# Reading a minibinder's interface with an MmcQ/YjbR protein

The target is a bacterial DNA-binding protein of the MmcQ/YjbR family.

Target sequence: MLGFLCSLEKVGSSKSLIHPTMPKKVDQLARVRKICFSLPEVTEVGAWGAPTFRIRSKMFAMYREDHHGDGRLGLWLKSTFDQQEALLEFDPIRFFKPAYVGPRGWIGLHLDKNSDEEVSFHVKEAYKLIAPRKLLEKFNI

Starting minibinder: SKEIMETIAKIIDIMKMLREMEAEKKKASGEEREEEDDDIKNVSKDLDETIKKLERLLEEAANQ

A model of the two together, with the target as the first chain:
């Protein structure tokens, strides 16, 4: 509203007010898709009411929007119990225990609190847990 | 009443999720089926808890 008072300001509002430094809304699903599809043979399958990412039918990632009380827009990633314990103990701001699959050692990652490089690292780690060794060797992963 | 409606919506979404998971289970074999059974159990537990919440909310509404 303040920026529309051009007759009270030089050009409806100062040029700095006309050009706010508002962050662009990040399309988090598009971001996750770009990262996951950079890896060999990844497919996306709708399952669990959510986009899931797989290699040879095995799920390593699930994109979850919170509609019903877990409170989190996140990426759920296959992991190990040791890694889950470590991440939750030392970085509960960026990581959480996801519903349903958390008891099997999966980890949740808050997408708005992790850089593209950090998301890529954890996606690659999840992928490596399920991808065939020969495929990993072929692409030097 | 808003909380009641939100709880009903959650129940419906969980039921849809379970339907998809059961369909995936029919295509799975061996080790994959066991993991999917564990996941279905965890989702079913959330459904049961959510139904109990709805029952509590309806009882509270009926007593007003």

All structures and binding outcomes here are computed, with no laboratory measurements behind them.

## Around the target's Trp48 and Tyr100

The first step makes two replacements in the binder's first helix, Ala9 to Asp and Met17 to Tyr. The binder bearing them is predicted to fall far short of the starting design, which remains the reference, the best design so far and the base for the next step. In it, Ala9 only grazes the target's His68, while Met17 lies against the target's Trp48 and Tyr100, both loop residues. The variant has no reliable pose. A rigid tyrosine may fit poorly where a flexible methionine sat, but either replacement could be responsible.

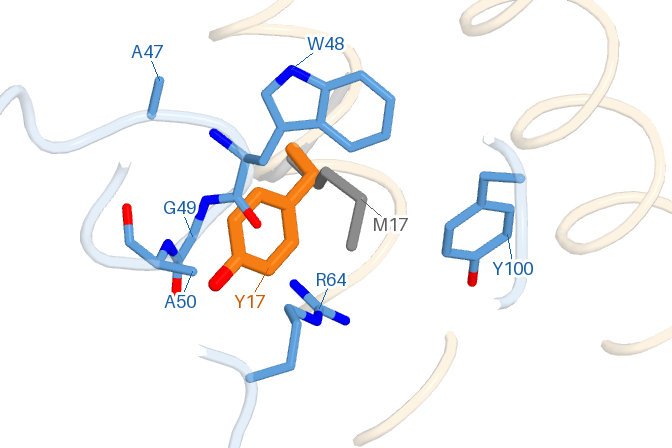
Met17 to Tyr, overlaid on the earlier pose near the target's Trp48 and Tyr100, with the old side chain gray, the new one orange and target residues blue. The close-ups each come from a single predicted structure, whose polar contacts are dashed; a bond that most other predictions lack is treated as absent in the text.

Next comes Val43 to Tyr, in the binder's second helix. As I read the prediction, this is a large loss for binding. Valine rests against the target's Tyr100, and with tyrosine the binder can no longer be placed with confidence. The space beside that ring probably suits a compact side chain.

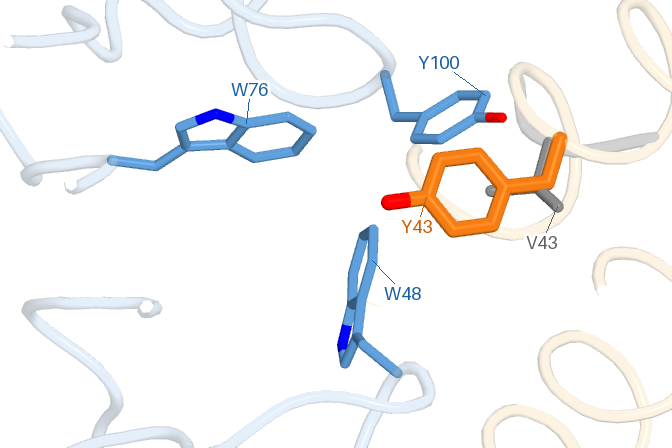
Val43 to Tyr, overlaid on the earlier pose, with the target's Trp48, Trp76 and Tyr100.

According to the prediction, Asp39 to Val, also in the second helix, makes the binder better at holding the target. The aspartate touches the target's Trp48 and forms a salt bridge with its Arg104. Valine gives up the bridge and nestles against the target's Trp48, Tyr100 and Val101, a nonpolar patch that likely prefers hydrocarbon to a charge.

Other contacts shift too. The binder's Ile14 now meets the target's His68, its Asp38 meets the target's Arg104, and its Glu35 switches salt bridge partners from Arg104 to the target's Lys78. Its Glu20 loses a hydrogen bond to the target's backbone at Gly49. This variant becomes the reference.

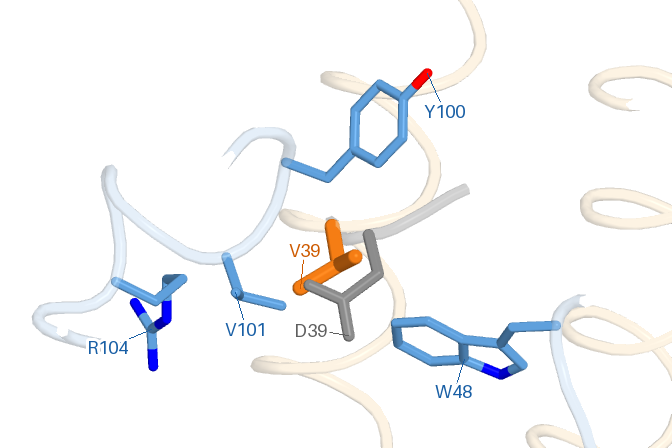
Asp39 to Val among the target's Trp48, Tyr100, Val101 and Arg104.

## The target's Trp48 loop and Arg54

In the structural model, Glu20 to Gln in the first helix decreases binding to the target. Glutamate hydrogen-bonds to the backbone of the target's Trp48, whereas glutamine merely brushes that residue and its neighbors Ala47 and Gly49. The two side chains are nearly the same size, which suggests that the charged carboxylate is the better partner for this backbone.

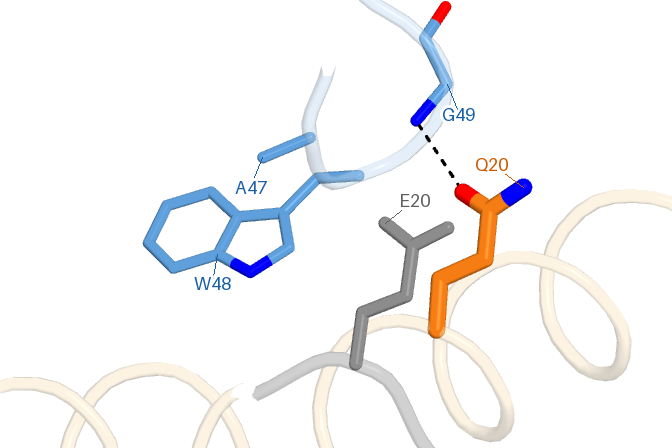
Glu20 to Gln beside the target's Ala47, Trp48 and Gly49.

With Met21 to Leu in place, one position along, the target is predicted to be engaged less well than by the reference. Both side chains lean on the target's Trp48, so the contacts alone do not explain the drop. Perhaps unbranched methionine follows the ring's surface more closely.

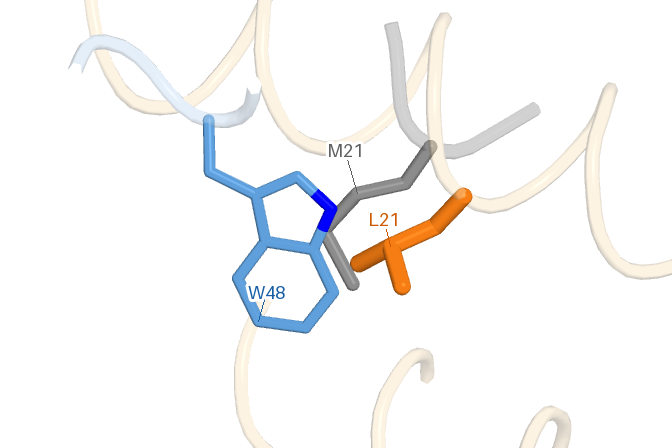
Met21 to Leu next to the target's Trp48.

The binder bearing Glu20 to Phe is expected to underperform the reference by a wide margin. No trustworthy pose emerges for it. A phenyl ring cannot reproduce glutamate's hydrogen bond to the backbone of the target's Trp48, and it may also crowd the loop.

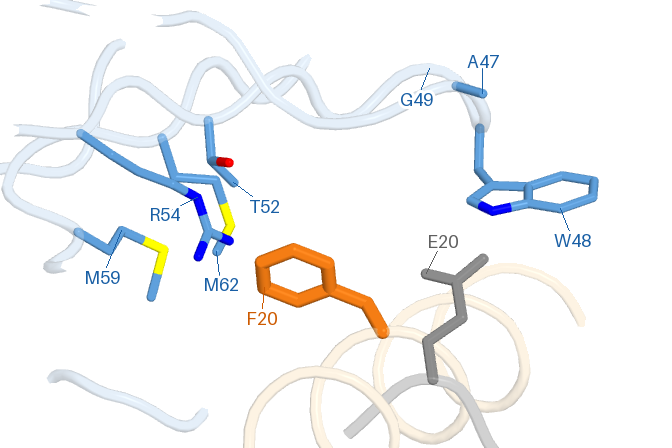
Glu20 to Phe, with target residues including Trp48, Gly49 and Arg54.

The next step pairs Glu24 to Asp in the first helix with Glu32 to Ala in the second. The way I see it, the pair is a predicted loss for binding. Glu24 forms a salt bridge with the target's Arg54, on a strand, and a hydrogen bond with its Trp48. The shorter aspartate keeps only the bridge. Alanine gives up Glu32's contact with the target's Lys58, while the binder's Glu20 picks up one with the target's Ala47. Lost reach is a plausible cause, though the two effects cannot be separated.

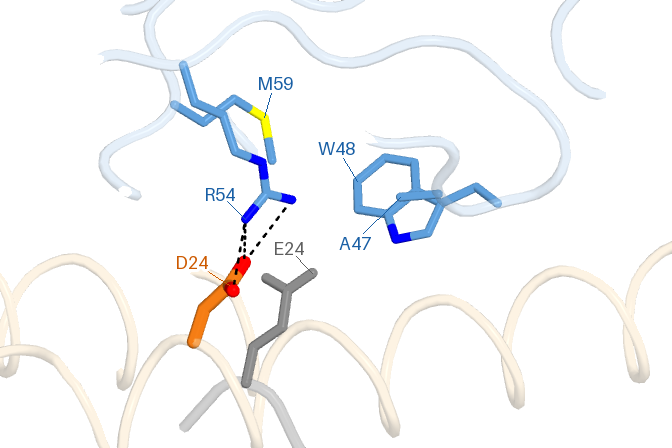
Glu24 to Asp near the target's Trp48 and Arg54.

## Along the binder's second helix

The prediction is that Asn42 to Asp makes the binder much worse at holding the target. Asparagine sits against the target's Tyr100 and hydrogen-bonds to its backbone. Aspartate does neither, and pairs with the target's Arg104 instead. The binder also loses the contacts that Ile14, Glu35 and Asp38 gained when Val39 arrived, although Glu20 regains its bond to the target's Gly49 and Val39 reaches Arg104. Asparagine's amide can donate a hydrogen bond and a carboxylate cannot, which may be why the new salt bridge is such a poor trade.

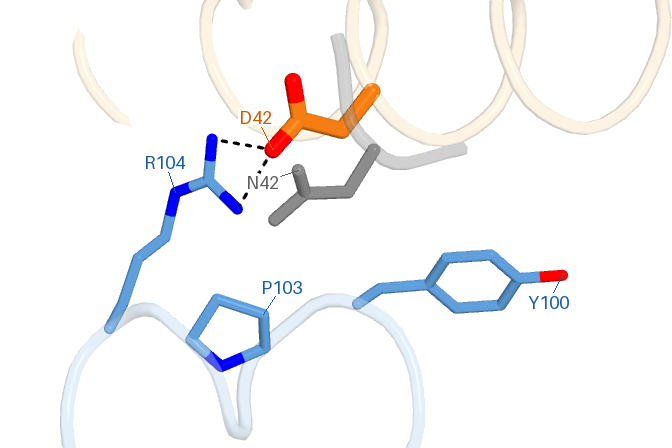
Asn42 to Asp with the target's Tyr100, Pro103 and Arg104.

According to the structural model, Glu32 to Tyr leaves binding to the target about the same. Either side chain lies against the target's Lys58, so a negative charge seems unnecessary here. The reference keeps its glutamate.

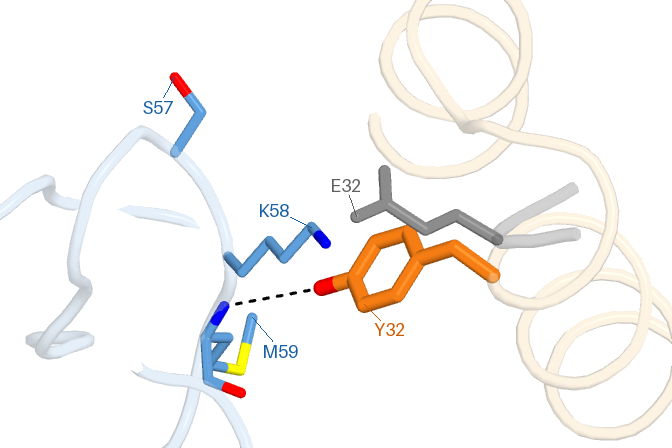
Glu32 to Tyr beside the target's Ser57, Lys58 and Met59.

## Near the target's His68 and Tyr100

With Ile14 to Ser in the first helix, the modelled hold on the target is far weaker than the reference's. Isoleucine presses against the target's His68, while serine only skims that residue and the target's Tyr100. Across the binder, Glu35 stops resting on the target's Arg104, and Val39 parts from Tyr100. A small polar side chain probably leaves this spot underfilled.

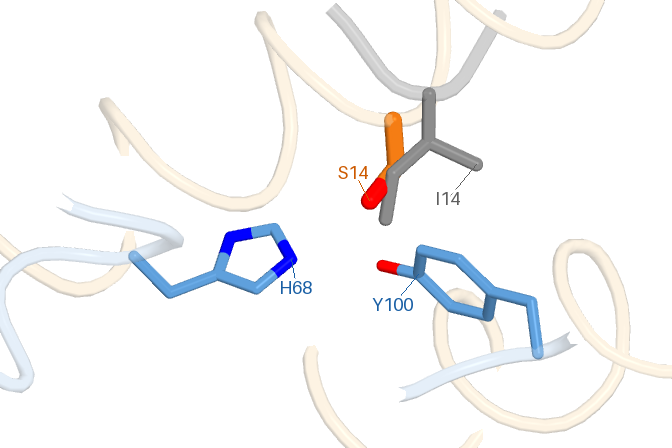
Ile14 to Ser near the target's His68 and Tyr100.

The binder bearing both Ile14 to Leu and Asp37 to Ala is predicted to outperform the reference. Leucine meets the target's His68 as isoleucine does, and position 37, in the second helix, has no lasting contact with the target before or after. The contacts therefore leave the gain unexplained. Leucine and alanine both favor helices more than the residues they replace, which might help, but neither can take the credit alone. Both join Val39 in the new reference.

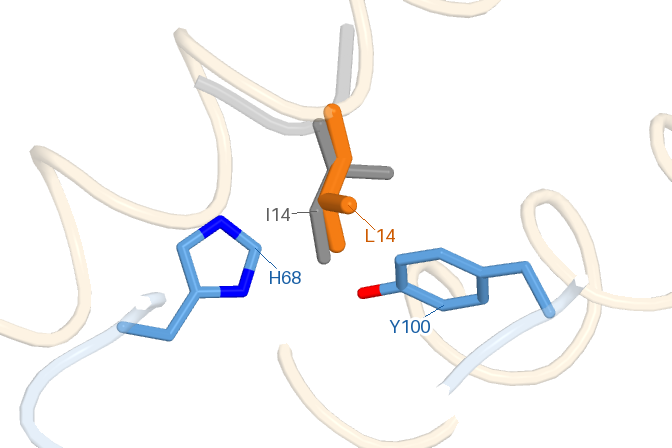
Ile14 to Leu near the target's His68 and Tyr100.

To my eye, Asp46 to Leu in the second helix is a large loss for predicted binding. Aspartate both touches the target's Tyr100 and hydrogen-bonds to it, and the leucine variant has no dependable pose. The polar bond may be what matters, since a leucine side chain can offer only nonpolar contact.

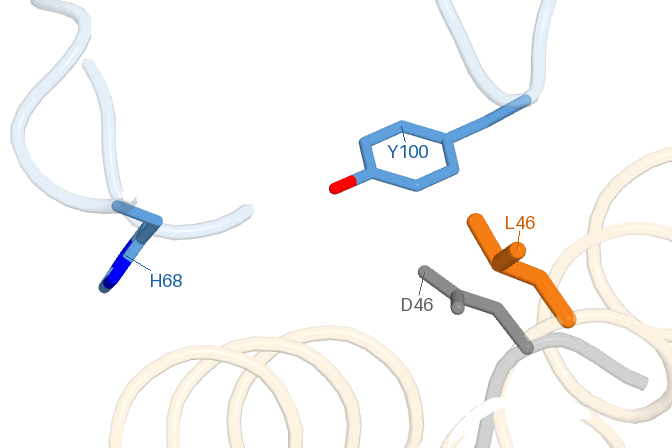
Asp46 to Leu with the target's His68 and Tyr100.

## Across the target's loops

According to the prediction, Glu20 to Arg leaves the binder far less able to hold the target. In the current reference, glutamate lies along the target's Trp48 and bonds to its backbone. With arginine, the binder's placement is uncertain. Like glutamine and phenylalanine, arginine lacks the carboxylate this loop appears to favor, and it adds length and the opposite charge.

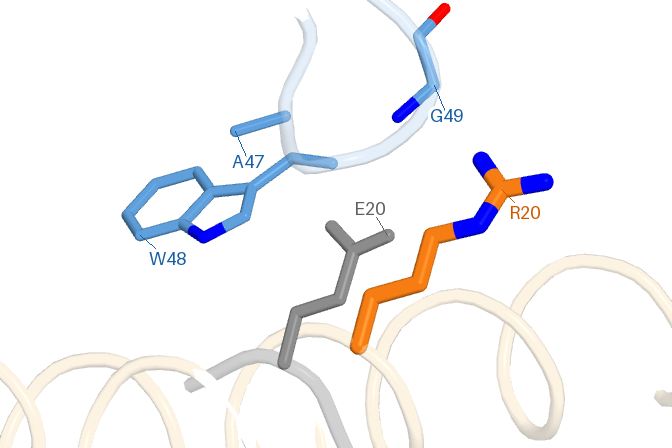
Glu20 to Arg beside the target's Ala47, Trp48 and Gly49.

In the structural model, Asp38 to Asn together with Asp46 to Gly sharply decreases binding. Asn38 still touches the target's Arg104 but loses the salt bridge, and Gly46 loses both the hydrogen bond and the packing with the target's Tyr100. The binder's Leu14 shifts from the target's His68 to Tyr100, and its Glu20 gains a bond to the target's Gly49 backbone. Glycine may also loosen the second helix. The result fits the earlier loss at position 46, but Asn38's share is unknown.

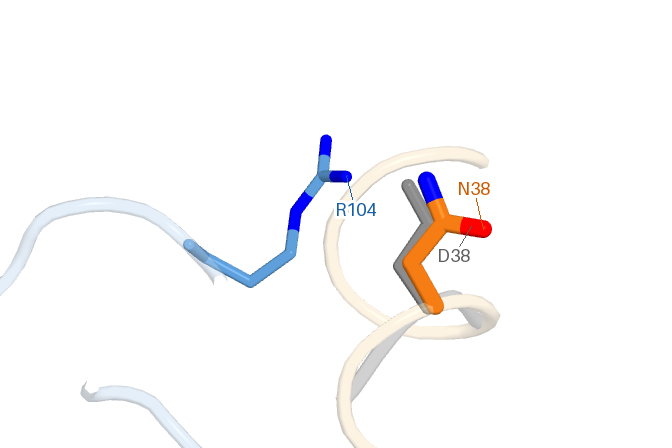
Asp38 to Asn beside the target's Arg104, with the old binder overlaid on the new pose.

With Leu14 to Trp in place, the target is expected to be engaged far worse than by the reference. Leucine sits against the target's His68, and tryptophan yields no convincing pose. Taken with the serine result, this suggests that position 14 needs a medium-sized nonpolar side chain.

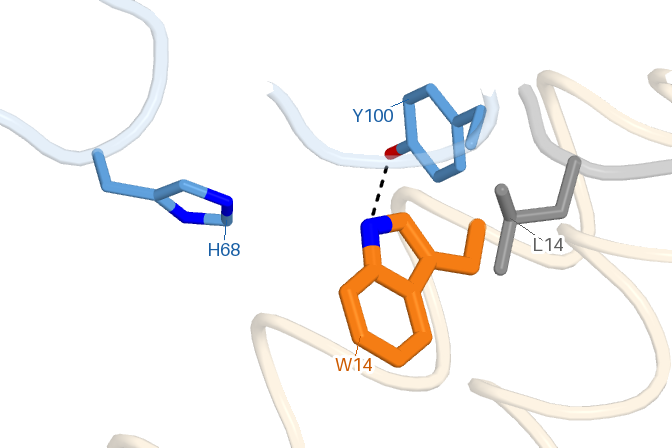
Leu14 to Trp near the target's His68 and Tyr100.

The binder bearing Met17 to Phe and Glu36 to Gln trails the reference badly in the prediction. Phenylalanine keeps methionine's contacts with the target's Trp48 and Tyr100, but the binder's Leu14 comes away from the target's His68. In the second helix, Gln36 loses glutamate's faint touch on Trp48. A stiff ring at position 17 might nudge the first helix aside, although neither aromatic replacement there is tested alone.

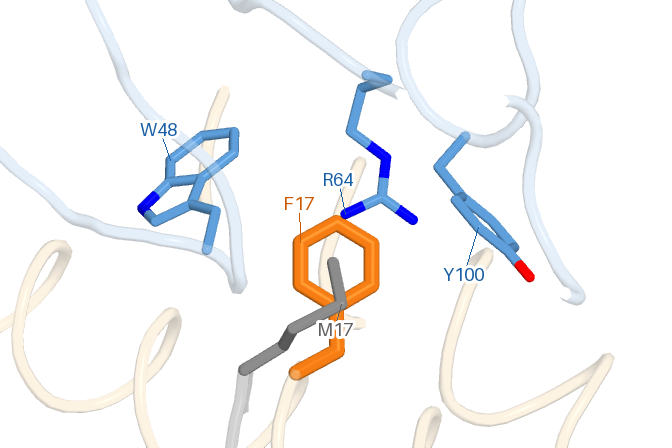
Met17 to Phe among the target's Trp48, Arg64 and Tyr100.

As I read the prediction, Glu36 to Val is a gain for binding, and it is carried forward. Glutamate hardly reaches the target's Trp48, and valine makes no consistent target contact, so direct contacts do not account for the gain. Elsewhere, the binder's Glu24 now rests on Trp48, while its Val39 loses touch with the target's Tyr100. A small change in how the helices sit may be responsible.

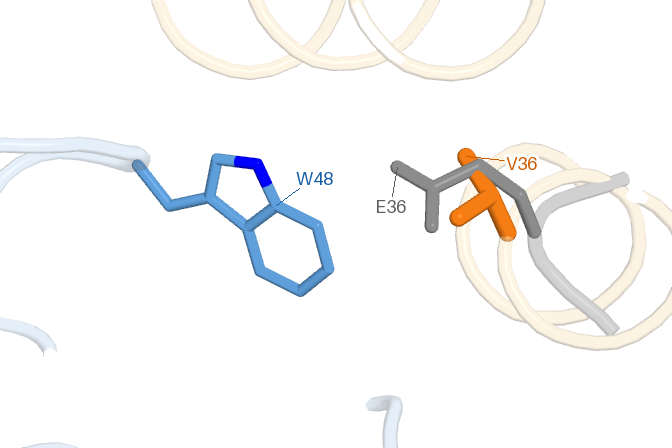
Glu36 to Val near the target's Trp48.

## What this target wants from a binder

The best design overall carries Ile14 to Leu, Glu36 to Val, Asp37 to Ala and Asp39 to Val. It is predicted to bind far better than the start, with a confidently modelled interface.

Final sequence: SKEIMETIAKIIDLMKMLREMEAEKKKASGEEREEVADVIKNVSKDLDETIKKLERLLEEAANQ

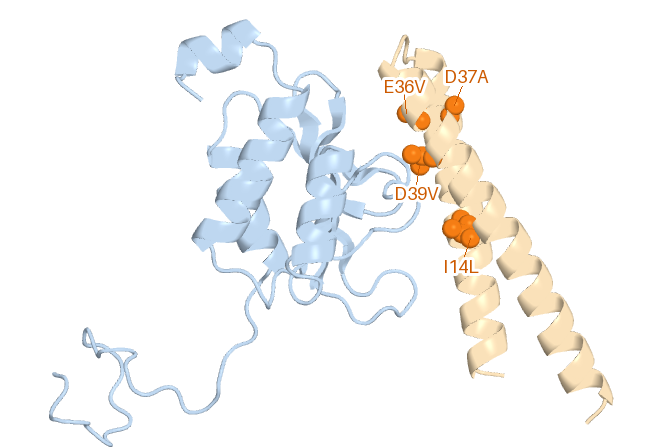
The whole final complex, with the target pale blue, the binder pale orange and the side chains that differ from the start as orange spheres.

The predictions favor nonpolar side chains of moderate size against the target's aromatic loop residues. On the binder, that means Leu14 facing the target's His68, Met17 and Met21 on its Trp48, Val39 against its Trp48 and Val101, and Met17 and Val43 on its Tyr100. The binder's Lys10 and Asp13 also contact His68, though neither is varied here.

Around that core, the predictions favor polar groups with suitable reach and chemistry. The binder's Glu20 and Asn42 bond to the target's backbone at Trp48 and Tyr100 respectively, and its Asp46 also bonds to Tyr100. Its Glu24, Glu35 and Asp38 pair with the target's Arg54, Lys78 and Arg104, in that order. Binder position 32 tolerates tyrosine, and positions 36 and 37 do not appear to need their acids.

The predictions argue against aromatic bulk at binder positions 14, 20 and 43, and less certainly at 17. They also disfavor serine at 14, leucine at 21, and giving up the hydrogen bonds at 20, 42 and 46. Finally, a salt bridge is no guarantee of a better design: at both 39 and 42, an aspartate that pairs with the target's Arg104 is predicted to bind less well than a neutral side chain suited to the nearby loops.